The target is a bacterial nucleotidyltransferase domain protein: MPINEEILKIKDIILNSVDCERIYLFGSYAYGTPTADSDYDFYVVLKDDFPEKPIIAMEMINRSLMNFNTRMPIDVLANYKNRFEYRSSQPTIERKINKEGILLYG

The starting binder is an antibody Fv: VH: QVQLVQSGAEVKKPGASVKVSCKASGYNITKYYSVWVRQAPGQGLEWMGDLDFDDGEVFYSENFKGRVTMTRDTSTSTVYMELSSLRSEDTAVYYCARGLGSPRGFDHWGQGTLVTVSS VL: DIQMTQSPSSLSASVGDRVTITCQASQDIDNELSWYQQKPGKAPKLLIYYADSLEDGVPSRFSGSGSGQDYTLTISSLQPEDFATYYCLQSRKIPSTFGQGTKLEIK

In silico complex, binder last:
């Protein structure tokens, strides 16, 4: 199980930064193949009525993470719930996250 | 460690079919797409399709639709690409790869399989 | 289909030079672009995904930039091992399409 205290702290920072439906962990840490060069990979499913564009939500989250002390780079993607659902029907990362991601919140 | 090992080179006549295999190891293949890309001698790369290994759904390039079939064997973690009605223009190296899905790229590739179509 | 046009088709440069390679998409691809390096007789290697994210294990002299229809791969200080052909790939719309490639030769 790749979930550690550091990942849970990042999840909490995200929750305090943006109003969201779900937070997933994905990529090598979720799937059990991390290397020394691996990132923490998070996907944030925003509420459809979230007042800002997803790029702004990602900037808000990254600003909140600026002072979080970790050795690992942190990658954050975000989209509205309806776009997440639509993209799950295409060969996108959302399709795999919806099936295989580790749900941290929601 | 992630490995994608492809079947060996093939020589075929026009009109035949070829089936290339790609055996995956070192990762949970159901979390990824399996991808096929080809490269004719001296030419660039051409995407053929993505297969979602979890459920077997395939997203084909329309440029090959009708001649290419991608399948998987879940018990052996192997994907297959079959190209039918071969022409000399199908002479190429065929690569399998894996990816997490757009906007992520194809992060591991097989060694390639040369398919030669000649009279 | 989305057409990807790379420029230049080939170039020669010296070790230590800054090199830029561009890709232009025929329509907005919303940063769903990746860059690959291919050496003769070898499979391609992913360098950059999502326009500007560096793949794990790729040297930091490689960087990507751009948005919309126009994207750039930069090598900040060229090394002898960077001799290769470089390809961009758009994955916004099926069929995914590669650029025609840029051959980089080291003087």
């Amino acid at each position: 199980m790749p979930i550690n205290e550091e990942i849970l702290k990042i999840k909490d920072i995200i929750l305090n930064s943006v109003d969201c439906e779900r937070i997933y962990l994905f990529g090598s840490y979720a799937y059990g193949t991390p290397t020394a060069d691996s990132d923490y990979d998070f996907y944030v499913v925003l509420k459809d009525d979230f007042p800002e564009k997803p790029i702004i939500a990602m900037e808000m989250i990254n600003r909140s993470l600026m002072n979080f002390n970790t050795r690992m780079p942190i990658d954050v993607l975000a989209n509205y719930k309806n776009r997440f659902e639509y993209r799950s029907s295409q060969p996108t990362i959302e399709r795999k996250i919806n099936k295989e991601g580790i749900l941290l919140y929601g | 460690q992630v490995q994608l090992v492809q079947s060996g080179a093939e020589v075929k006549k026009p009109g035949a079919s070829v089936k290339v295999s790609c055996k995956a190891s070192g990762y949970n293949i159901t979390k990824y797409y399996s991808v096929w890309v080809r490269q004719a001698p001296g030419q660039g790369l051409e995407w053929m399709g993505d297969l979602d290994f979890d459920d077997g759904e395939v997203f084909y390039s329309e440029n090959f639709k009708g001649r290419v079939t991608m399948t998987r064997d879940t018990s052996t973690s192997t994907v297959y690409m079959e190209l039918s009605s071969l022409r000399s223009e199908d002479t190429a190296v065929y690569y399998c790869a894996r990816g997490l899905g757009s906007p992520r790229g194809f992060d591991h590739w097989g060694q390639g399989t040369l398919v030669t179509v000649s009279s | 289909d989305i057409q990807m046009t790379q420029s230049p088709s080939s170039l020669s440069a010296s070790v230590g030079d800054r090199v830029t390679i561009t890709c232009q998409a025929s329509q907005d691809i919303d940063n769903e672009l990746s860059w690959y390096q291919q050496k003769p007789g070898k499979a391609p290697k992913l360098l950059i995904y999502y326009a500007d994210s560096l793949e794990d294990g790729v040297p930091s002299r490689f960087s990507g930039s751009g948005s919309g229809q126009d994207y750039t791969l930069t090598i900040s200080s060229l090394q002898p091992e960077d001799f290769a052909t470089y390809y961009c790939l758009q994955s916004r719309k099926i069929p995914s399409t590669f650029g025609q490639g840029t051959k980089l030769e080291i003087k």

Antibody residues are marked HC (heavy chain) or LC (light chain), and unmarked residues belong to the target. Numbering is sequential along each chain. All structures and binding effects described here come from computation rather than experiment.

The site centres on the Q90–P91–T92 loop and the following helix, which carries I93, R95, K96, K99 and E100. The heavy chain covers this stretch with aromatic and acidic side chains, while the light chain reaches toward D75, L77 and R87. Each variant is made from, and compared with, the working design, meaning the best so far.

HC L100I/LC R92E leaves predicted binding essentially unchanged and is not kept. In CDR-H3, the isoleucine still packs against I93 but loses Y31. In CDR-L3, glutamate replaces an arginine lying near the like-charged R87 and forms a salt bridge with R83. HC S102 gains a hydrogen bond to R87 and loses one to P91, so gains and losses may cancel.

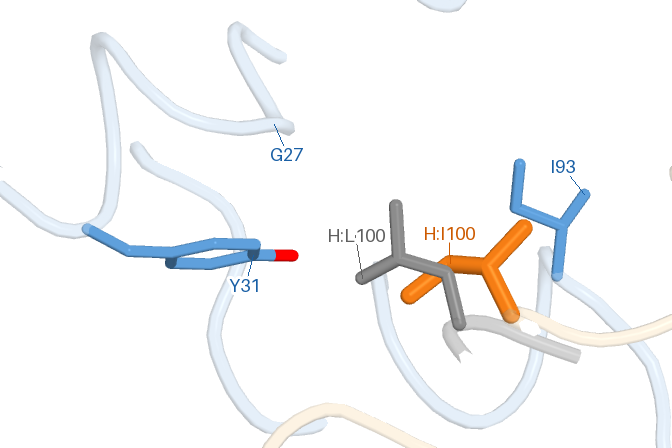
HC L100I with G27, Y31 and I93, showing the old side chain in gray, the new one in orange and target residues in blue. The close-ups each come from a single predicted structure, whose polar contacts are dashed; the discussion ignores those that don't recur across predictions.

With HC L100F/P103G, predicted affinity falls sharply, and the model cannot place the antibody reliably. Both original CDR-H3 residues rest against I93. The larger ring may crowd this surface, or glycine may loosen a loop that proline stiffens.

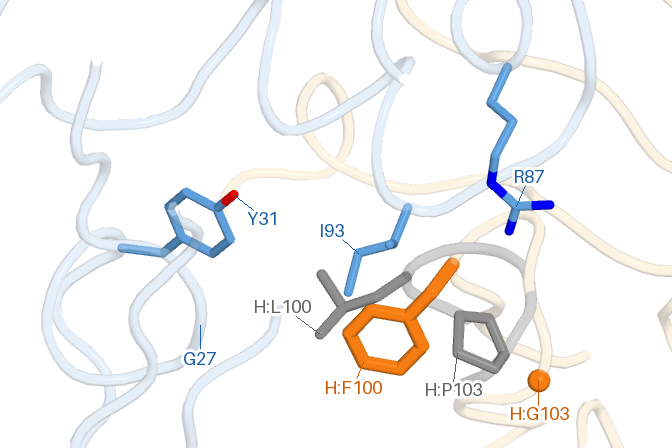
HC L100F/P103G overlaid on the earlier pose, with Y31, R87 and I93.

HC Y33I/LC I94L makes the antibody far less likely to bind, by the model, leaving no dependable complex. HC Y33 in CDR-H1 lies against P91, T92, R95 and K96 and hydrogen-bonds to the T92 backbone. Isoleucine lacks both its ring and its hydroxyl, although altered packing of LC residue 94 on P91 could also contribute.

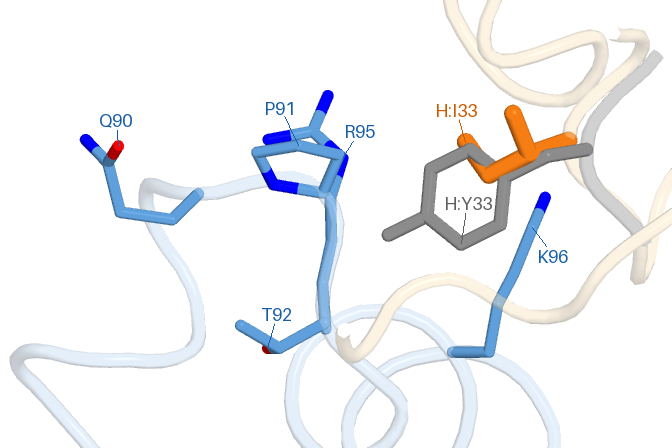
HC Y33I overlaid on the earlier pose, with P91, T92, R95 and K96.

HC E57H improves predicted binding and becomes the working design. The CDR-H2 glutamate forms a salt bridge with R95, whereas histidine only grazes it. The contacts do not explain the gain, though the bridge may be dispensable because HC D52 and HC D55 also pair with R95.

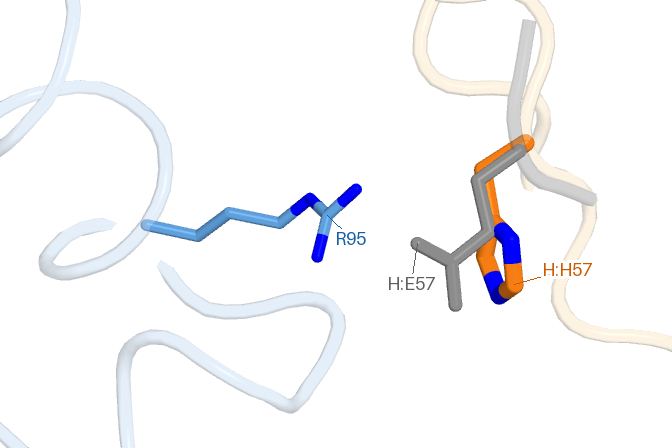
HC E57H beside R95.

Under HC F59Y, the modelled interface deteriorates severely and the binding position becomes uncertain. This CDR-H2 phenylalanine packs against Q90, P91 and R95. Only a hydroxyl is added, which suggests little room for a polar group at the ring tip.

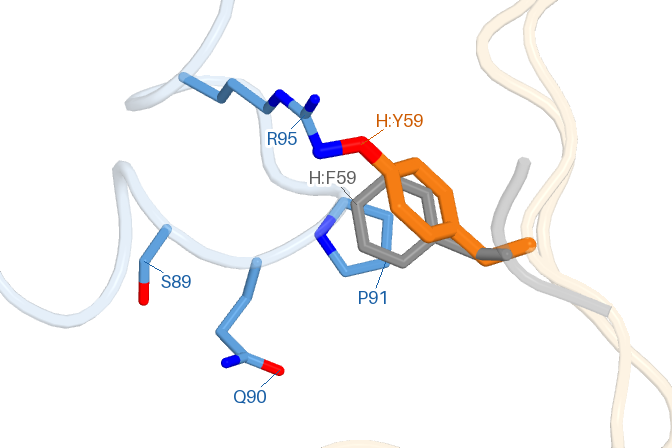
HC F59Y with S89, Q90, P91 and R95.

For HC T30V/F59I, predicted affinity decreases greatly, with no reliable placement. HC T30 hydrogen-bonds to K96 through its backbone, which valine could in principle also do. Replacing the flat ring against P91 with a branched side chain is a plausible cause, but the mutations are not separated.

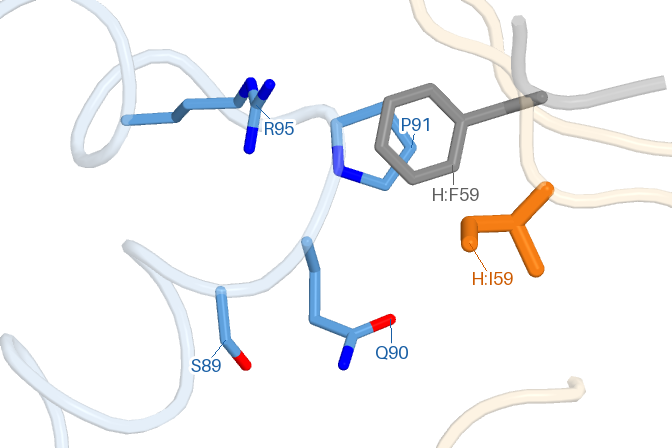
HC F59I with S89, Q90, P91 and R95.

HC D50L/LC Y49F strongly reduces predicted binding, and no clear complex emerges. The CDR-H2 aspartate packs on P91, and the framework tyrosine hydrogen-bonds to D75. Leucine may fit poorly beside the proline, while phenylalanine cannot donate that hydrogen bond.

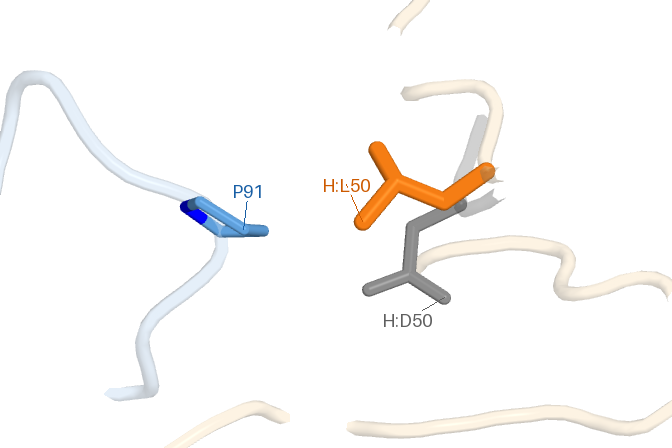
HC D50L overlaid on the earlier pose, beside P91.

Predicted affinity after HC D55Y falls steeply, and the antibody's position is unresolved. The CDR-H2 aspartate forms salt bridges with both R95 and K99. A bulky, neutral tyrosine can make neither, suggesting that this basic patch needs a compact acid here.

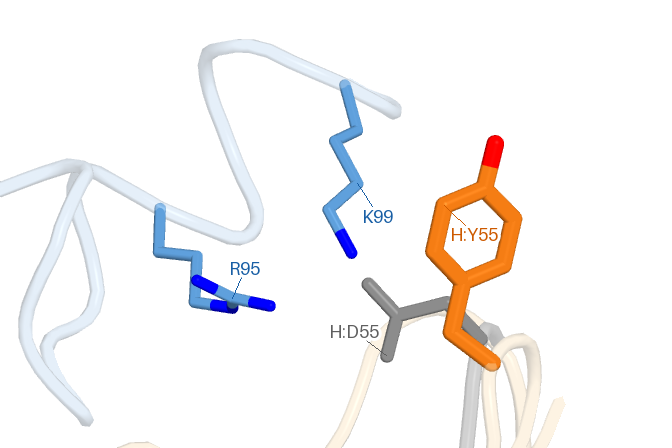
HC D55Y overlaid on the earlier pose, with R95 and K99.

With HC K31D/R104M, predicted affinity rises, and both mutations join the working design. In CDR-H1, a salt bridge to E100 gives way to an aspartate near that same acid. In CDR-H3, methionine keeps the packing on I93 but gives up F26 and the arginine's salt bridges to D41 and D75. HC Y32 gains a backbone hydrogen bond to K96, and LC D56 no longer sits near the like-charged D39. These shifts may help, but the contacts do not readily account for the result.

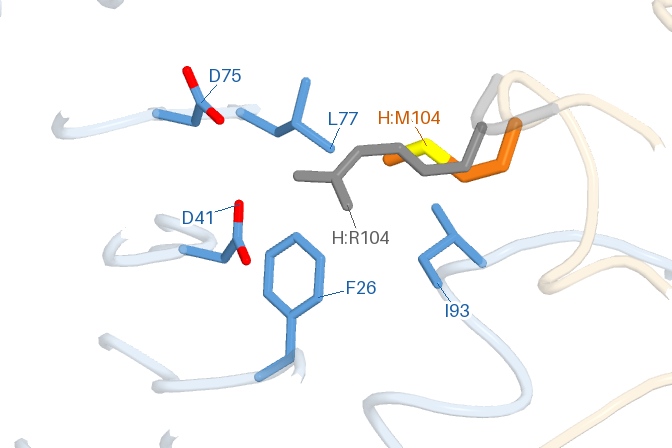
HC R104M with F26, D41, D75, L77 and I93.

HC D54E/G101E is much less likely to bind, by the model, and yields no trustworthy structure. HC D54 pairs with K99 near E100, and lengthening it could disturb that arrangement. HC G101 lightly touches P91, T92 and I93, where a charged side chain may not fit.

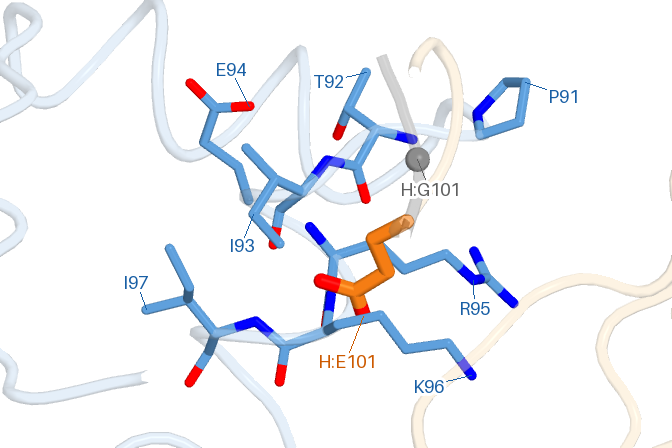
HC G101E overlaid on the earlier pose, with P91, T92 and I93.

HC Y33V/H57S causes a large decrease in predicted affinity, with no settled binding position. The histidine has only marginal contact with R95. The likelier cause is therefore loss of the tyrosine's broad packing and its hydrogen bond to T92.

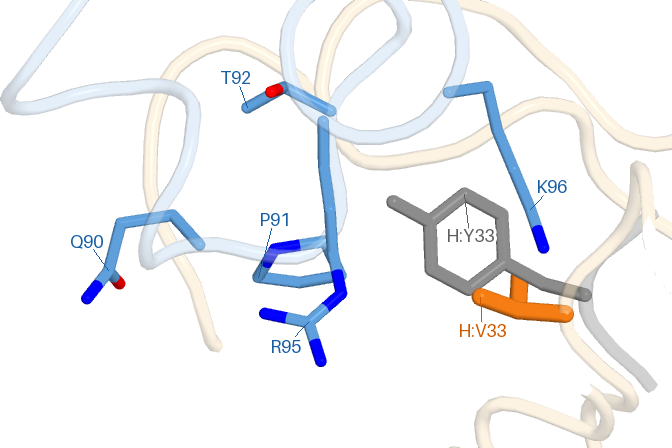
HC Y33V overlaid on the earlier pose, with P91, T92, R95 and K96.

On introducing HC G99L/L100G, the modelled interface deteriorates drastically and cannot be defined. HC G99 has no consistent target contact, and HC L100 now only brushes T92, I93 and K96. Direct contacts explain little, so exchanging the two residues may instead distort CDR-H3.

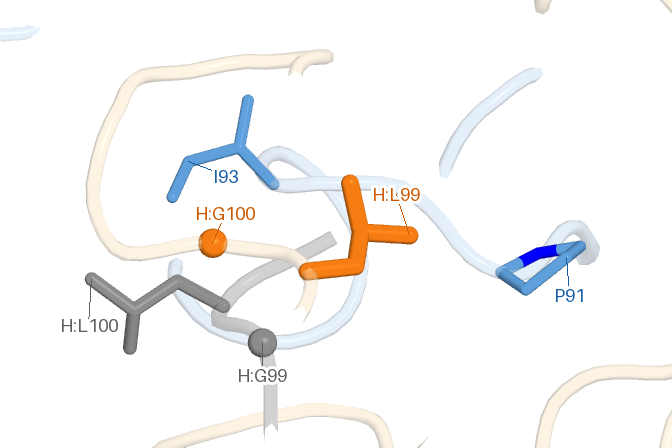
HC G99L/L100G with P91 and I93.

HC S102G reduces predicted binding. The serine's backbone hydrogen-bonds to R87, P91 and I93, and glycine keeps only the bond to P91. New contacts elsewhere, including a salt bridge from LC D30 to R83, do not compensate. Serine probably helps hold the CDR-H3 backbone in a suitable shape.

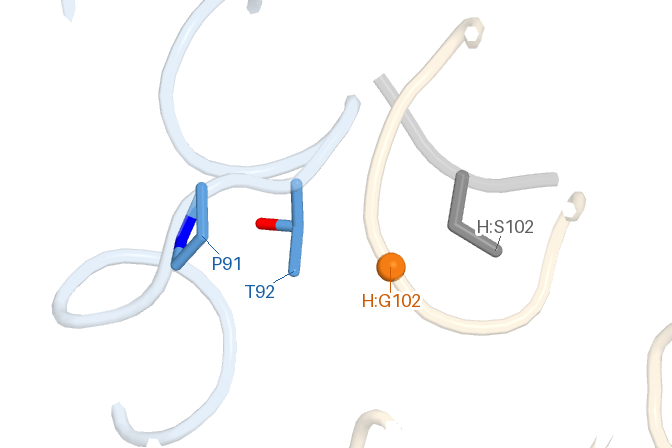
HC S102G with P91 and T92.

For HC D55N/P103R, predicted affinity falls heavily and the complex is poorly determined. Asparagine keeps the aspartate's size but removes the charge that pairs with R95 and K99. Arginine replaces a proline lightly touching R87 and I93, and could be repelled by R87. Either mutation may be responsible.

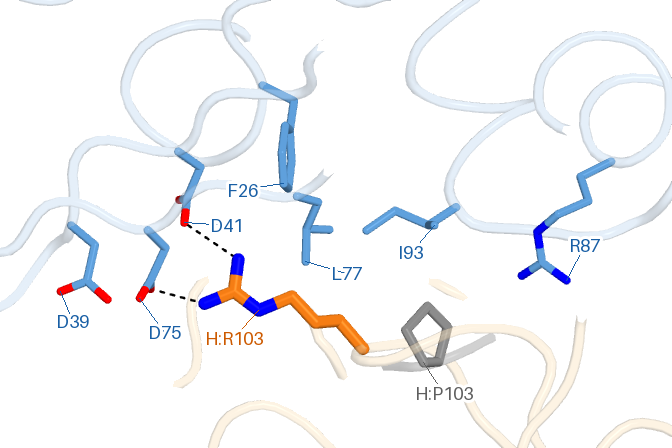
HC P103R with D41, D75, R87 and I93.

HC Y33S greatly reduces predicted binding, leaving the antibody without a reliable position. Serine has a hydroxyl but probably cannot reach the T92 backbone or cover P91, R95 and K96. This single mutation isolates the tyrosine's importance, which the paired variants only suggest.

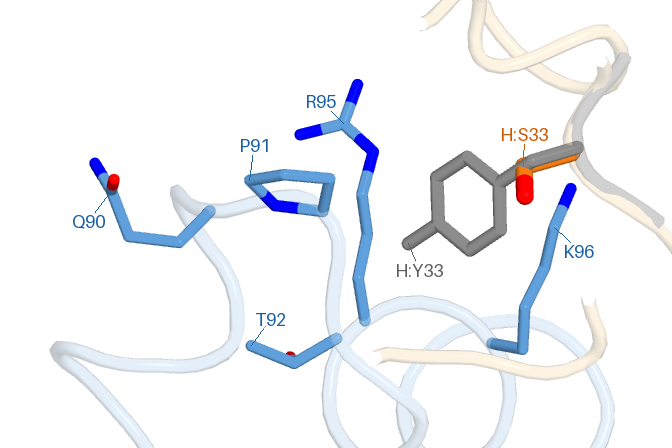
HC Y33S overlaid on the earlier pose, with P91, T92, R95 and K96.

With HC Y33T/F59Y, predicted affinity decreases sharply, and no credible complex forms in the model. Threonine removes the ring over P91 and T92, while tyrosine adds a hydroxyl to the ring against S89, Q90, P91 and R95. The result agrees with the single mutations at both positions.

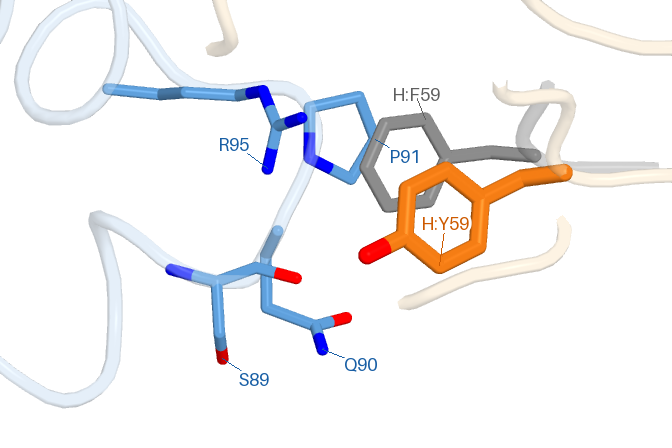
HC F59Y overlaid on the earlier pose, with S89, Q90, P91 and R95.

LC E32Y/R92E increases predicted affinity and is carried forward. In CDR-L1, tyrosine trades a salt bridge with R87 for packing against it and a hydrogen bond to N79. LC E92 again removes a positive charge near R87 and pairs with R83. HC S102 gains a hydrogen bond to R87 and packing on T92, while HC M104 leaves I93. Because LC R92E brings no net gain alongside HC L100I, the tyrosine may matter, but neither mutation is tested alone.

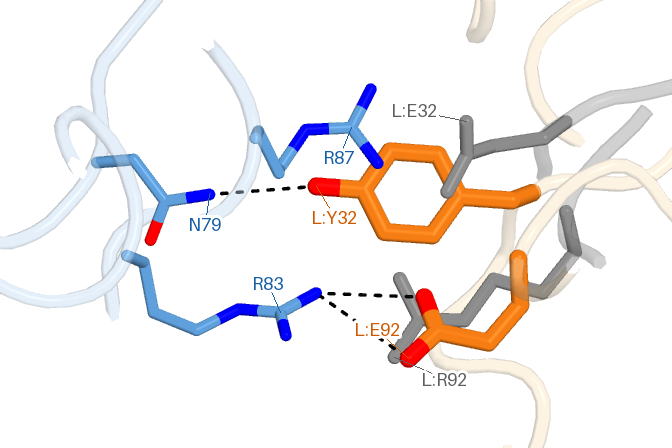
LC E32Y/R92E with N79, R83 and R87.

Under HC Y32D/F59S, the modelled interface deteriorates, and the variant is set aside. HC residue 32 only skims K96 before and after. Serine loses the ring's packing on S89, Q90 and R95 and scarcely reaches P91, and HC T30 loses its hydrogen bond to K96. The loss is milder than with tyrosine or isoleucine at HC position 59, perhaps because a small residue leaves a gap without clashing.

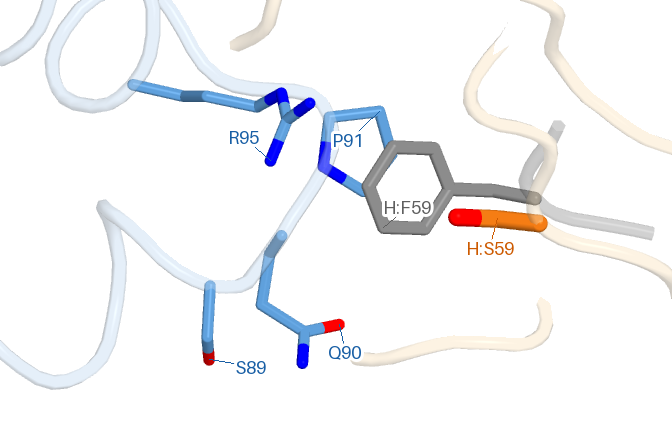
HC F59S with S89, Q90, P91 and R95.

The best design carries HC K31D/E57H/R104M and LC E32Y/R92E. Its interface is modelled with confidence, and its predicted binding is greatly improved over the start.

Its sequence is: VH: QVQLVQSGAEVKKPGASVKVSCKASGYNITDYYSVWVRQAPGQGLEWMGDLDFDDGHVFYSENFKGRVTMTRDTSTSTVYMELSSLRSEDTAVYYCARGLGSPMGFDHWGQGTLVTVSS VL: DIQMTQSPSSLSASVGDRVTITCQASQDIDNYLSWYQQKPGKAPKLLIYYADSLEDGVPSRFSGSGSGQDYTLTISSLQPEDFATYYCLQSEKIPSTFGQGTKLEIK

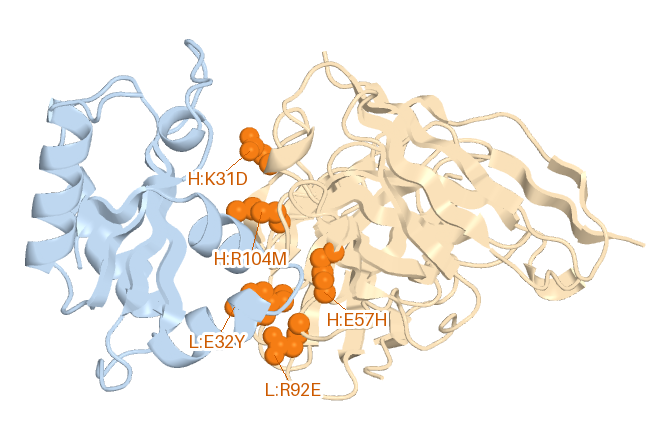
The final complex, with the target in pale blue, the antibody in pale orange and mutated side chains as orange spheres.

The predictions favor a binder that grips the loop around P91 with HC Y33 and HC F59. The first needs a tyrosine's reach and breadth, and the second a phenylalanine without an added hydroxyl. HC S102 is preferred to glycine for bonding to R87, P91 and I93. The basic face of R95, K96 and K99 is met by the short acids HC D52, HC D54 and HC D55, with direct support for aspartate at the last. On the light chain, the favored pairing is LC Y32 against N79 and R87 with an acidic LC E92 facing R83.

The changes to avoid are small or branched residues at HC position 33, replacement of HC F59, loss of charge at HC position 55, and shifting glycines or proline within CDR-H3. Not every salt bridge needs preserving, since those from HC positions 31, 57 and 104 and LC position 32 all disappear in variants with better predicted binding.